# A nanobody against a HicB family antitoxin

The surface this nanobody covers is made of a helix, the strand beside it and nearby loops, with acidic side chains lying close to exposed hydrophobic ones. It belongs to a toxin-antitoxin system HicB family antitoxin from a Cloacimonadota bacterium. All structures and outcomes here come from computer prediction, and no binding has been measured.

Target sequence: MFKYKVEVNWSEEDHTFIANVPELKGCKTHGSTPIEAMEMAQDAIDGYIEMLKNLGDPVPTPLSVKDCSGRVTIRMKPNLHRDLINQAEVEGLSLNEYMIKNLKVKNDSRV

Starting nanobody: QVQLVESGGGLVQPGRSLRLSCAASGYTLRFSYSAWYRQAPGKQRELVASIFDEEKIAYADSVKGRFTISRDNGKNTVYLQMNSLKPEDTAVYYCNVGARRYWGQGTQVTVSS

The two are predicted to dock like this:
Amino acid sequence: MFKYKVEVNWSEEDHTFIANVPELKGCKTHGSTPIEAMEMAQDAIDGYIEMLKNLGDPVPTPLSVKDCSGRVTIRMKPNLHRDLINQAEVEGLSLNEYMIKNLKVKNDSRV
Amino acid sequence: QVQLVESGGGLVQPGRSLRLSCAASGYTLRFSYSAWYRQAPGKQRELVASIFDEEKIAYADSVKGRFTISRDNGKNTVYLQMNSLKPEDTAVYYCNVGARRYWGQGTQVTVSS
Repeated sequence: MFKYKVEVNWSEEDHTFIANVPELKGCKTHGSTPIEAMEMAQDAIDGYIEMLKNLGDPVPTPLSVKDCSGRVTIRMKPNLHRDLINQAEVEGLSLNEYMIKNLKVKNDSRV
Repeated sequence: QVQLVESGGGLVQPGRSLRLSCAASGYTLRFSYSAWYRQAPGKQRELVASIFDEEKIAYADSVKGRFTISRDNGKNTVYLQMNSLKPEDTAVYYCNVGARRYWGQGTQVTVSS
């Protein structure tokens, strides 16, 4: 059993339940019930992973099991680095504090 | 009831082309993994080509540049265009949809002079 997120939605246009696996781009299937669509999603994930292995591509680690330390190294162009340092000083913040204050997670739903 | 009907196989000379078709009923191809597999006598079944959508397509190394998988959602049909055929392409070709769940009965492709 894979630990990827699976989304099941009714499609009025196609009159079926669509299972989508957002962490695996293009990995979709369908079923006449939500339970069937979820079962088909496991088979679709298996096929997708086999395709990745045949291509020699890395298999994505599911986000639910990723180890997140909260630490990241960011590489940027020197001009951006300088601008961030200067603006942090204007606001009386460390570079790290300034960057955290201004980071925002972008949402695809756009609601 | 899901049915998959393969067609387009046959006997051809090396260097020629064939187009395989797999028409599905009882299952909607446009939301699903579709693939072609083949099995030569005495060998294990092997993946030839797969399509998840128009931007996620895979080919076995032995057929890259010669074979093209495509899908017609209006006809609920997946195709395998096989160009520059070689004797080593001789096999029964199987349509597979719904990952590992649904298989056609196969169509014979024979490449011989």

Numbering runs sequentially along each chain, with no antibody numbering scheme. Each round makes substitutions in the parent, the best nanobody so far, and is judged against it.

## The strand edge and the helix beside it

Round 1 makes R30→I in CDR1, where the arginine forms a salt bridge with the target's D14. The variant underperforms in silico. No reliable binding pose emerges, so there are no new contacts to inspect. The lost charge pair could matter, but so could isoleucine's branched shape.

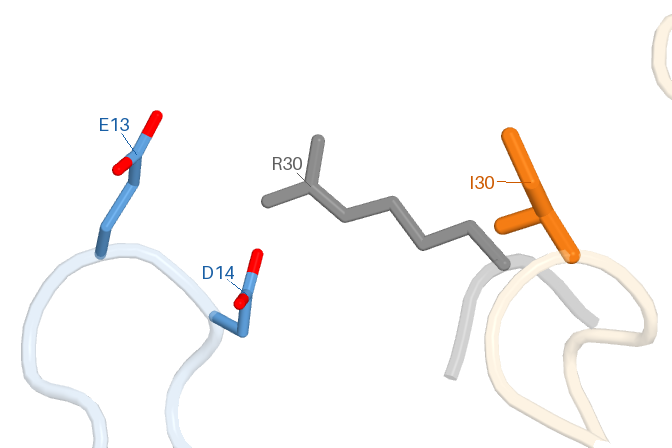
R30→I near target E13 and D14, with the old side chain gray, the new one orange and target residues blue. Only one of the repeated predictions is pictured each time, with dashes for its possible hydrogen bonds; only those that persist from model to model count as bonds in the text.

Round 2 combines D53→S/A99→F/R100→H. In CDR2, D53 grazes target G26; in CDR3, A99 rests against target D43 and R100 pairs with D46 and E50. In silico, the result is level with the parent. S53 stays marginal, F99 spreads over target D43, D46 and G47, and H100 finds no lasting partner. Broader packing may offset the lost salt bridges.

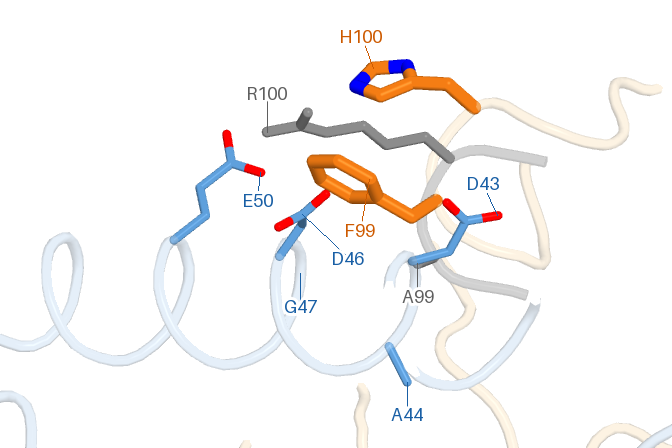
A99→F/R100→H beside target D43, D46, G47 and E50.

Round 3 tries T28→Y in CDR1. The threonine leans on target H30 and makes a backbone hydrogen bond to it. Computed performance is about the same. Tyrosine keeps both interactions and also reaches target T16, apparently to little benefit.

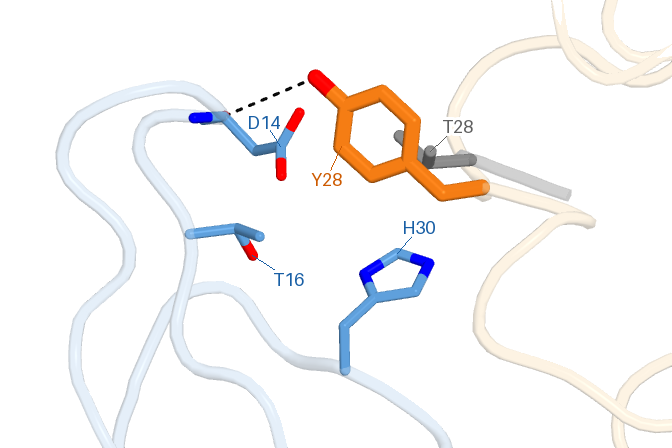
T28→Y with target D14, T16 and H30.

In round 4, S32→E/G98→Y enlarges two small residues: S32 skims target K28 and T29, and G98 skims M40 and D43. The variant matches the parent in silico. E32 hydrogen-bonds to target T29 and H30, while Y98 lies against H30 and M40 and bonds to the H30 backbone. The binder's Y27 and T28 lose bonds to that same strand, which suggests an even trade.

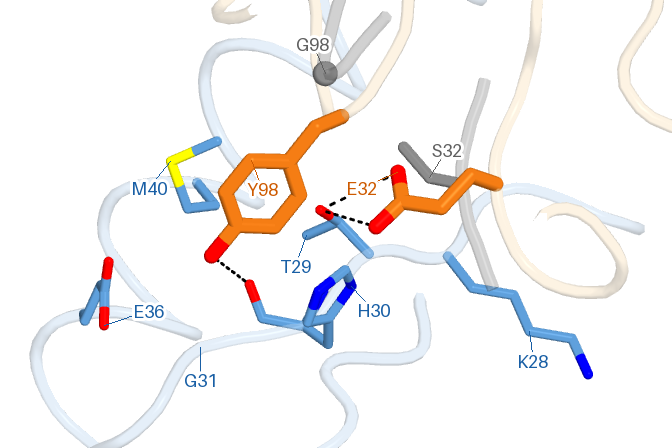
S32→E/G98→Y around target T29, H30 and M40.

## CDR2, CDR3 and the helix face

Round 5 brings F52→I/K56→I to CDR2. F52 covers target G47, Y48 and M51, and K56 also touches M51. The prediction hardly moves. I52 meets target G26, Y48 and M51, and I56 meets K25 and M51, so this hydrophobic patch seems to accept aliphatic cover as well as aromatic.

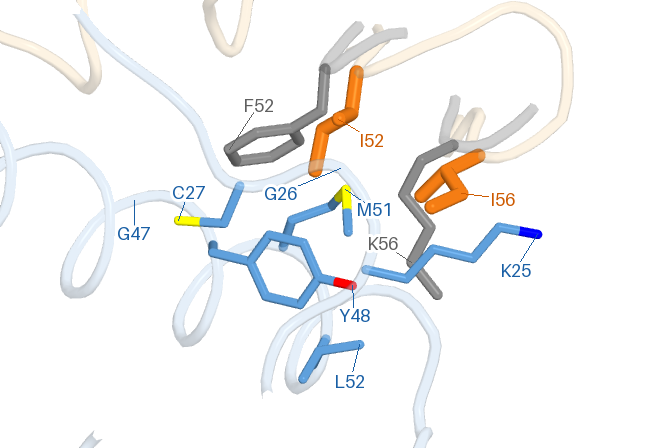
F52→I/K56→I near target K25, G26, Y48 and M51.

Round 6 tests A99→H/R100→N, changing the alanine against target D43 and the arginine paired with D46 and E50. It holds even in silico. H99 contacts target D46 and G47 and hydrogen-bonds to E50, whereas N100 has no stable contact. The arginine's salt bridges again look replaceable.

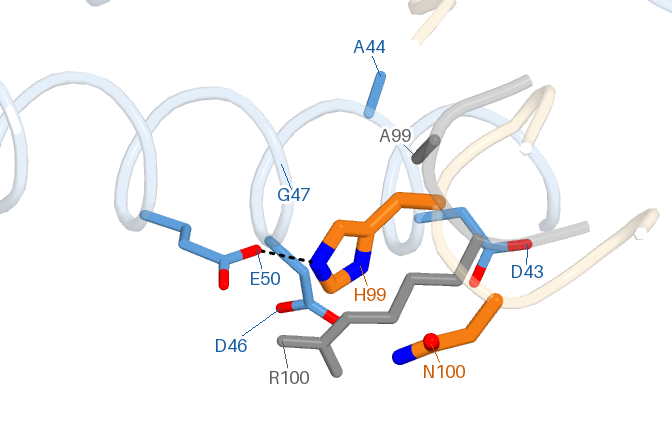
A99→H/R100→N with target D43, D46, G47 and E50.

Round 7 is S50→T/G98→F/R100→N. The binder's S50 brushes target M51, G98 brushes M40 and D43, and R100 pairs with D46 and E50. Again the variant is on a par in silico. T50 settles against M51, F98 covers target T29, M40, D43 and A44, and N100 stays unengaged. The binder's F31 loses its backbone bond to target T29, so the added bulk may cost as much as it supplies.

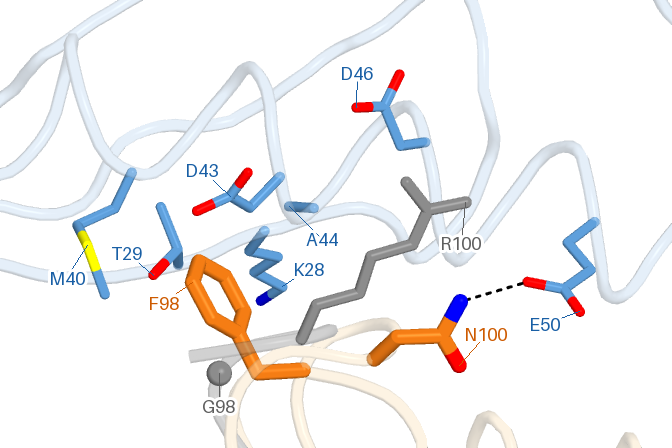
G98→F/R100→N near target T29, M40, D43, D46 and E50.

Round 8 makes K56→F alone, replacing the lysine that lies against target M51. Modelled performance is essentially unchanged. The ring contacts target K25 instead, and the binder's E55 loses its salt bridge to that lysine. Hydrophobicity alone seems to buy little at position 56.

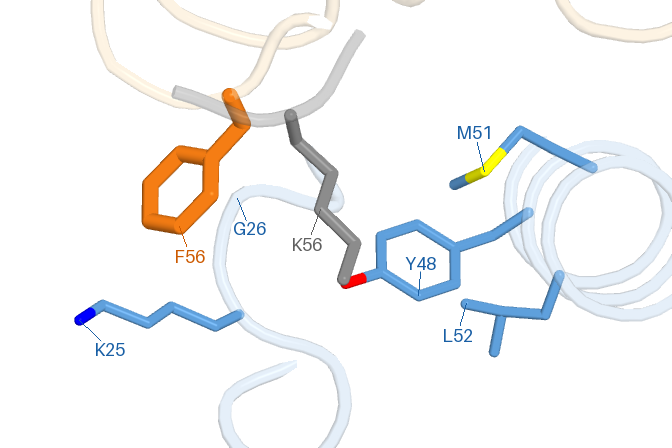
K56→F among target K25, Y48 and M51.

## CDR1 and its neighbours across the site

Round 9 joins T28→H/R30→Y/K56→V, at residues that touch target H30, D14 and M51 respectively. The variant ties with the parent in silico. H28 preserves the threonine's interactions, V56 reaches target K25, Y48 and M51, and Y30 has no consistent partner. The D14 salt bridge is dispensable in this combination, so its loss probably does not fully explain round 1.

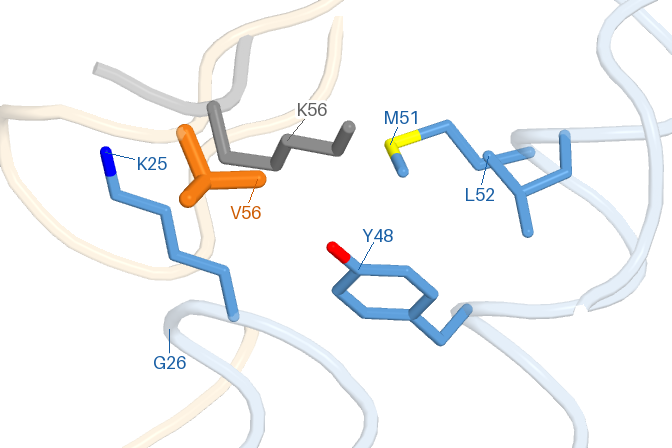
K56→V beside target K25, Y48 and M51.

Round 10 pairs R30→Q/A99→K, altering the arginine bridged to target D14 and the alanine against D43. This design underperforms in silico, and its placement on the target is uncertain. Lysine might seem suited to the acidic helix, but without a dependable pose neither substitution can be singled out.

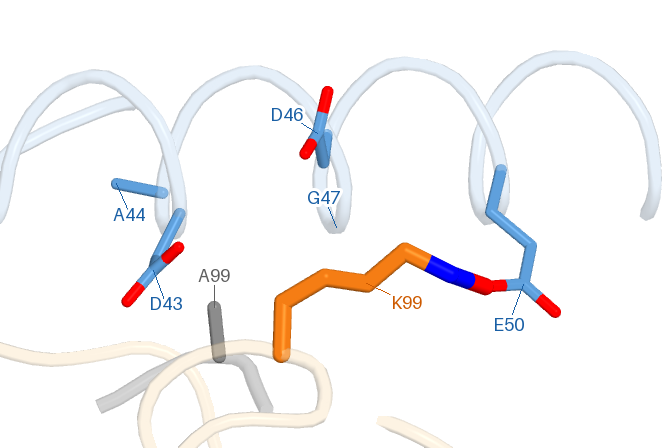
A99→K near target D43, D46 and E50.

Round 11 makes F31→Y/R101→N. F31 touches target D14, I18 and H30 and shares a backbone hydrogen bond with T29; R101 lies on M40 and pairs with D43. The computed result is about even. Y31 keeps the backbone bond and adds a hydrogen bond to D14, while N101 only grazes D43. One polar gain may balance one loss.

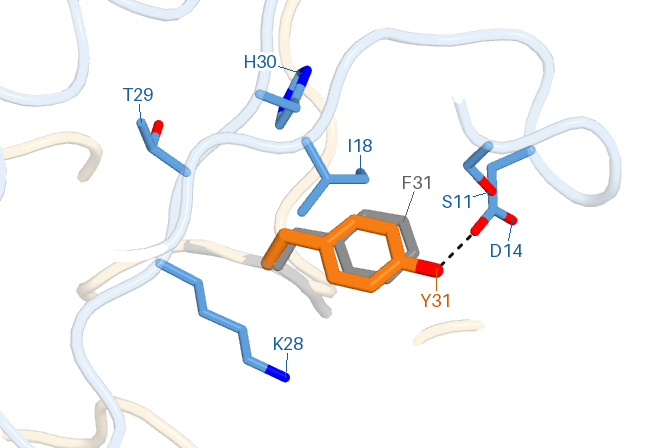
F31→Y with target D14, I18, T29 and H30.

Round 12 introduces S32→P, at the serine that skims target K28 and T29. The variant outperforms the parent in silico and takes its place. The nanobody shifts: P32 sits against target A44, F31 moves onto M40 and D43, and Y33 reaches E50, while Y27 gives up target T29, H30 and M40. Proline restricts the backbone and may hold CDR1 in a shape that fits the helix, with its ring suiting the small, nonpolar alanine.

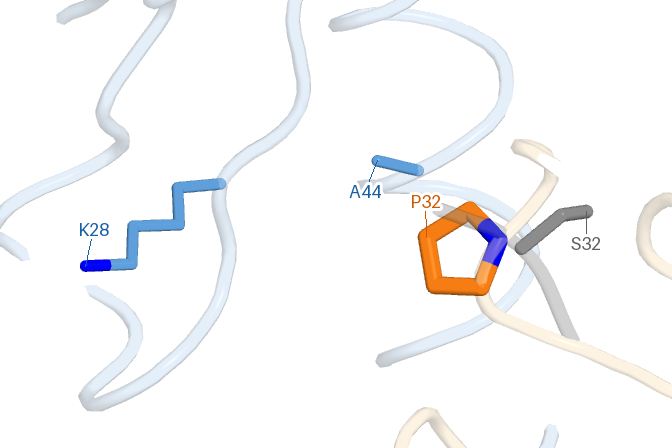
S32→P with target K28 and A44, the old binder laid onto the new pose.

## Along the helix, from M40 to L55

Round 13 adds F31→N/K56→M. In the current pose, F31 contacts target M40 and D43, and K56 stretches across Y48, M51 and L55. The pair outperforms in silico, and both are carried forward. N31 keeps those contacts and hydrogen-bonds to D43, and M56 covers the same patch without a charge. The binder's Y27 also gains a hydrogen bond to D43, and R101 a salt bridge to target D46. Both substitutions plausibly suit their surroundings, though their contributions cannot be separated.

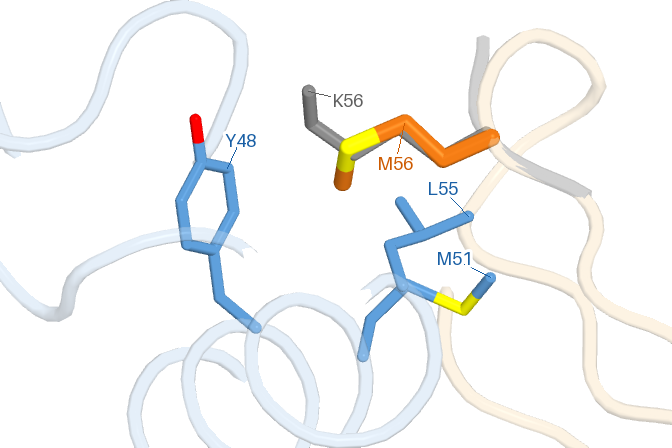
K56→M against target Y48, M51 and L55.

Round 14 makes P32→T/F52→S/R101→A. P32 rests on target A44, F52 covers C27, G47, Y48 and M51, and R101 pairs with D43 and D46. The variant underperforms severely in silico, with no trustworthy pose. Loop restraint, hydrophobic cover and charge pairing are removed together, and any of them could account for the drop.

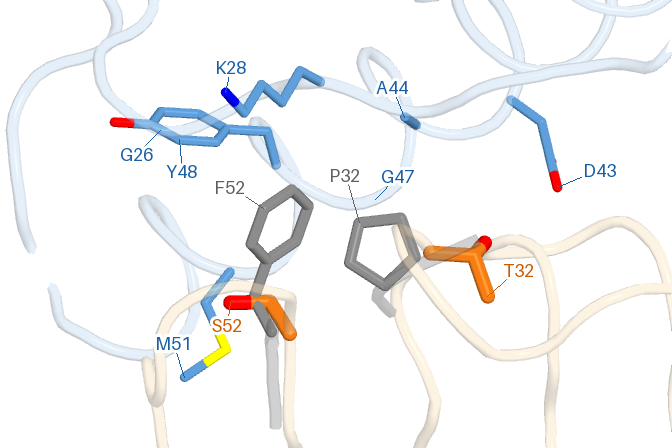
P32→T/F52→S near target A44, G47, Y48 and M51, the variant laid onto the earlier design's pose.

Round 15 tries Y33→L/I51→L. Y33 lies across target G47, E50 and M51 and hydrogen-bonds to N54, while the binder's I51 only brushes target M51. In silico, it underperforms by a wide margin. The pose moves, L33 retains only G47, L51 has no stable contact, and the binder's S50 loses its hydrogen bond to N54. Leucine lacks tyrosine's flat ring and hydroxyl, a likely cause, although the change at 51 may contribute.

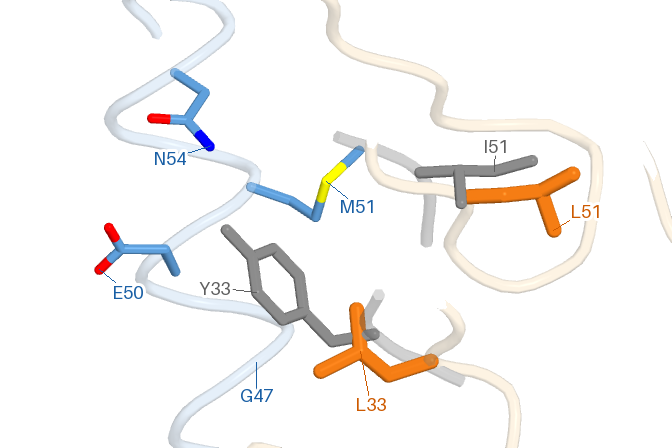
Y33→L/I51→L with target G47, E50, M51 and N54.

Round 16 combines N31→R/I57→T. N31 touches target M40 and hydrogen-bonds to D43, and I57 grazes M51 and L55. The design underperforms in silico. R31 keeps the packing and forms a salt bridge with D43, T57 remains peripheral, and the binder's M56 loses target Y48. Since the charge pairing looks sensible, the cost may lie in a disturbed CDR2, but this round cannot establish that.

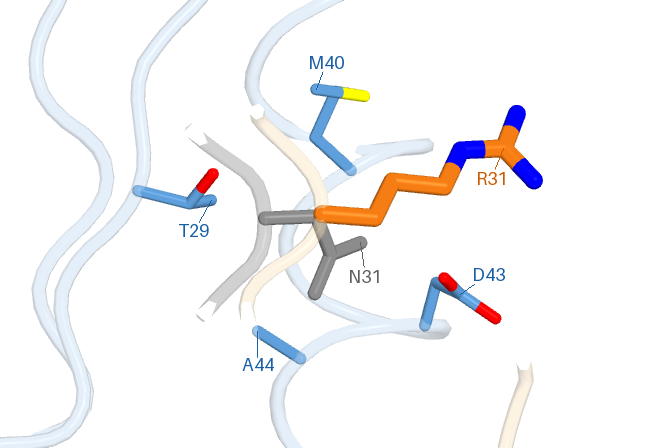
N31→R beside target M40, D43 and A44.

Round 17 tests N31→D/S50→R, replacing the binder's hydrogen-bond partners for target D43 and N54 respectively. It underperforms heavily in silico, and the model cannot place it with confidence. Aspartate would face a like charge at D43, and arginine may be too large for the serine's space. Either could be responsible.

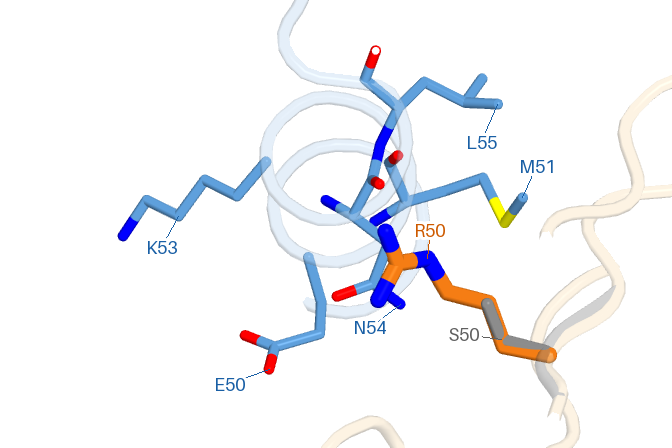
S50→R near target E50, M51 and N54, the variant laid onto the earlier design's pose.

Round 18 makes Y33→A alone, removing the side chain that spans target G47, E50 and M51 and bonds to N54. The variant underperforms in silico. A33 merely skims target K28, and the nanobody moves: P32 leaves A44, framework L47 leaves N54, and binder residues 30 and 31 turn toward target D14. This single substitution suggests that the tyrosine helps hold the pose on the helix.

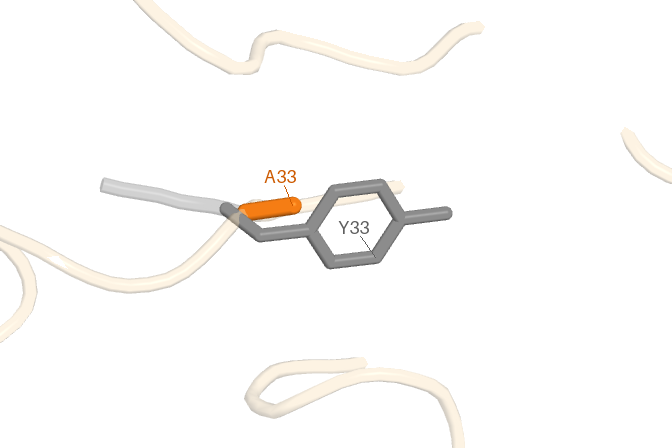
Y33→A, with the old binder laid onto the new pose and no target residue close enough to draw.

## CDR1 and the acidic side of the helix

Round 19 makes Y27→D/R30→K/N31→R. In the parent, Y27 and N31 hydrogen-bond to target D43, N31 also touches M40, and R30 bonds to target H30. The variant outperforms by a large margin in silico and becomes the parent. K30 forms a salt bridge with target E36, lies against H30 and M40, and makes a backbone hydrogen bond to T29. R31 contacts M40 and pairs with D43.

The likely benefit is that long, basic side chains can cover the methionine while their tips reach the acids. D27, however, sits near the like-charged E36, so its contacts explain no gain. N31→R also appears in round 16 with the opposite outcome, and no single substitution can take the credit.

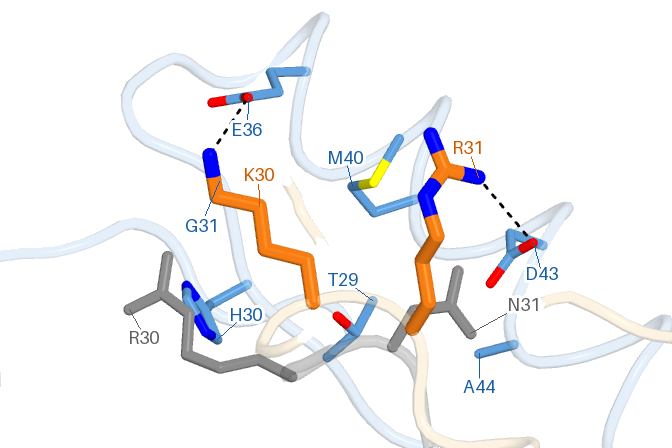
R30→K/N31→R with target T29, H30, E36, M40 and D43.

## What this target wants from a binder

The best design overall is the round 19 nanobody, which differs from the start by Y27→D/R30→K/F31→R/S32→P/K56→M. It far outperforms the start in silico, and its interface is predicted with confidence.

Final nanobody: QVQLVESGGGLVQPGRSLRLSCAASGDTLKRPYSAWYRQAPGKQRELVASIFDEEMIAYADSVKGRFTISRDNGKNTVYLQMNSLKPEDTAVYYCNVGARRYWGQGTQVTVSS

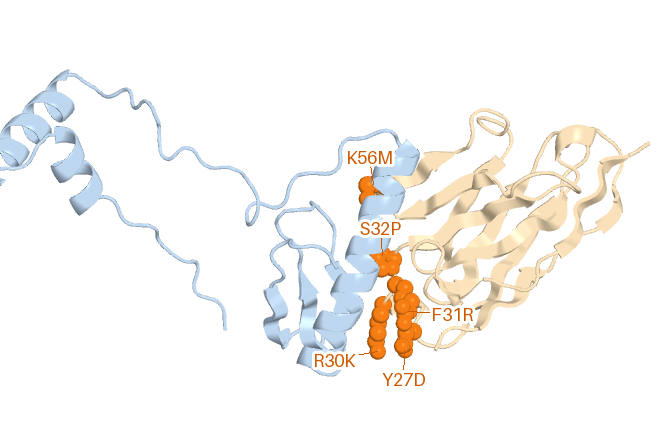
The final complex, with the target pale blue, the binder pale orange and side chains that differ from the start as orange spheres.

The predictions favor a binder that follows the helix and matches its chemistry. Along the acidic stretch, they favor basic residues: K30 for target E36, R31 for D43, and R100 and R101 for E50, D43 and D46. The CDR3 arginines are replaceable in the starting pose, so their individual value is less certain.

The clearest single-substitution evidence supports proline at 32, against target A44, and tyrosine at 33, across G47, E50 and M51 with a bond to N54. Around target Y48, M51 and L55, the predictions favor hydrophobic cover from F52, M56 and A58, with the binder's small S50 and framework L47 meeting N54.

They disfavor shrinking Y33. On the weaker evidence of combined substitutions, they also disfavor an acid at 31 together with a bulky residue at 50, and stripping P32, F52 and R101 at once. Extra contacts alone bring little predicted gain, especially when they displace existing ones.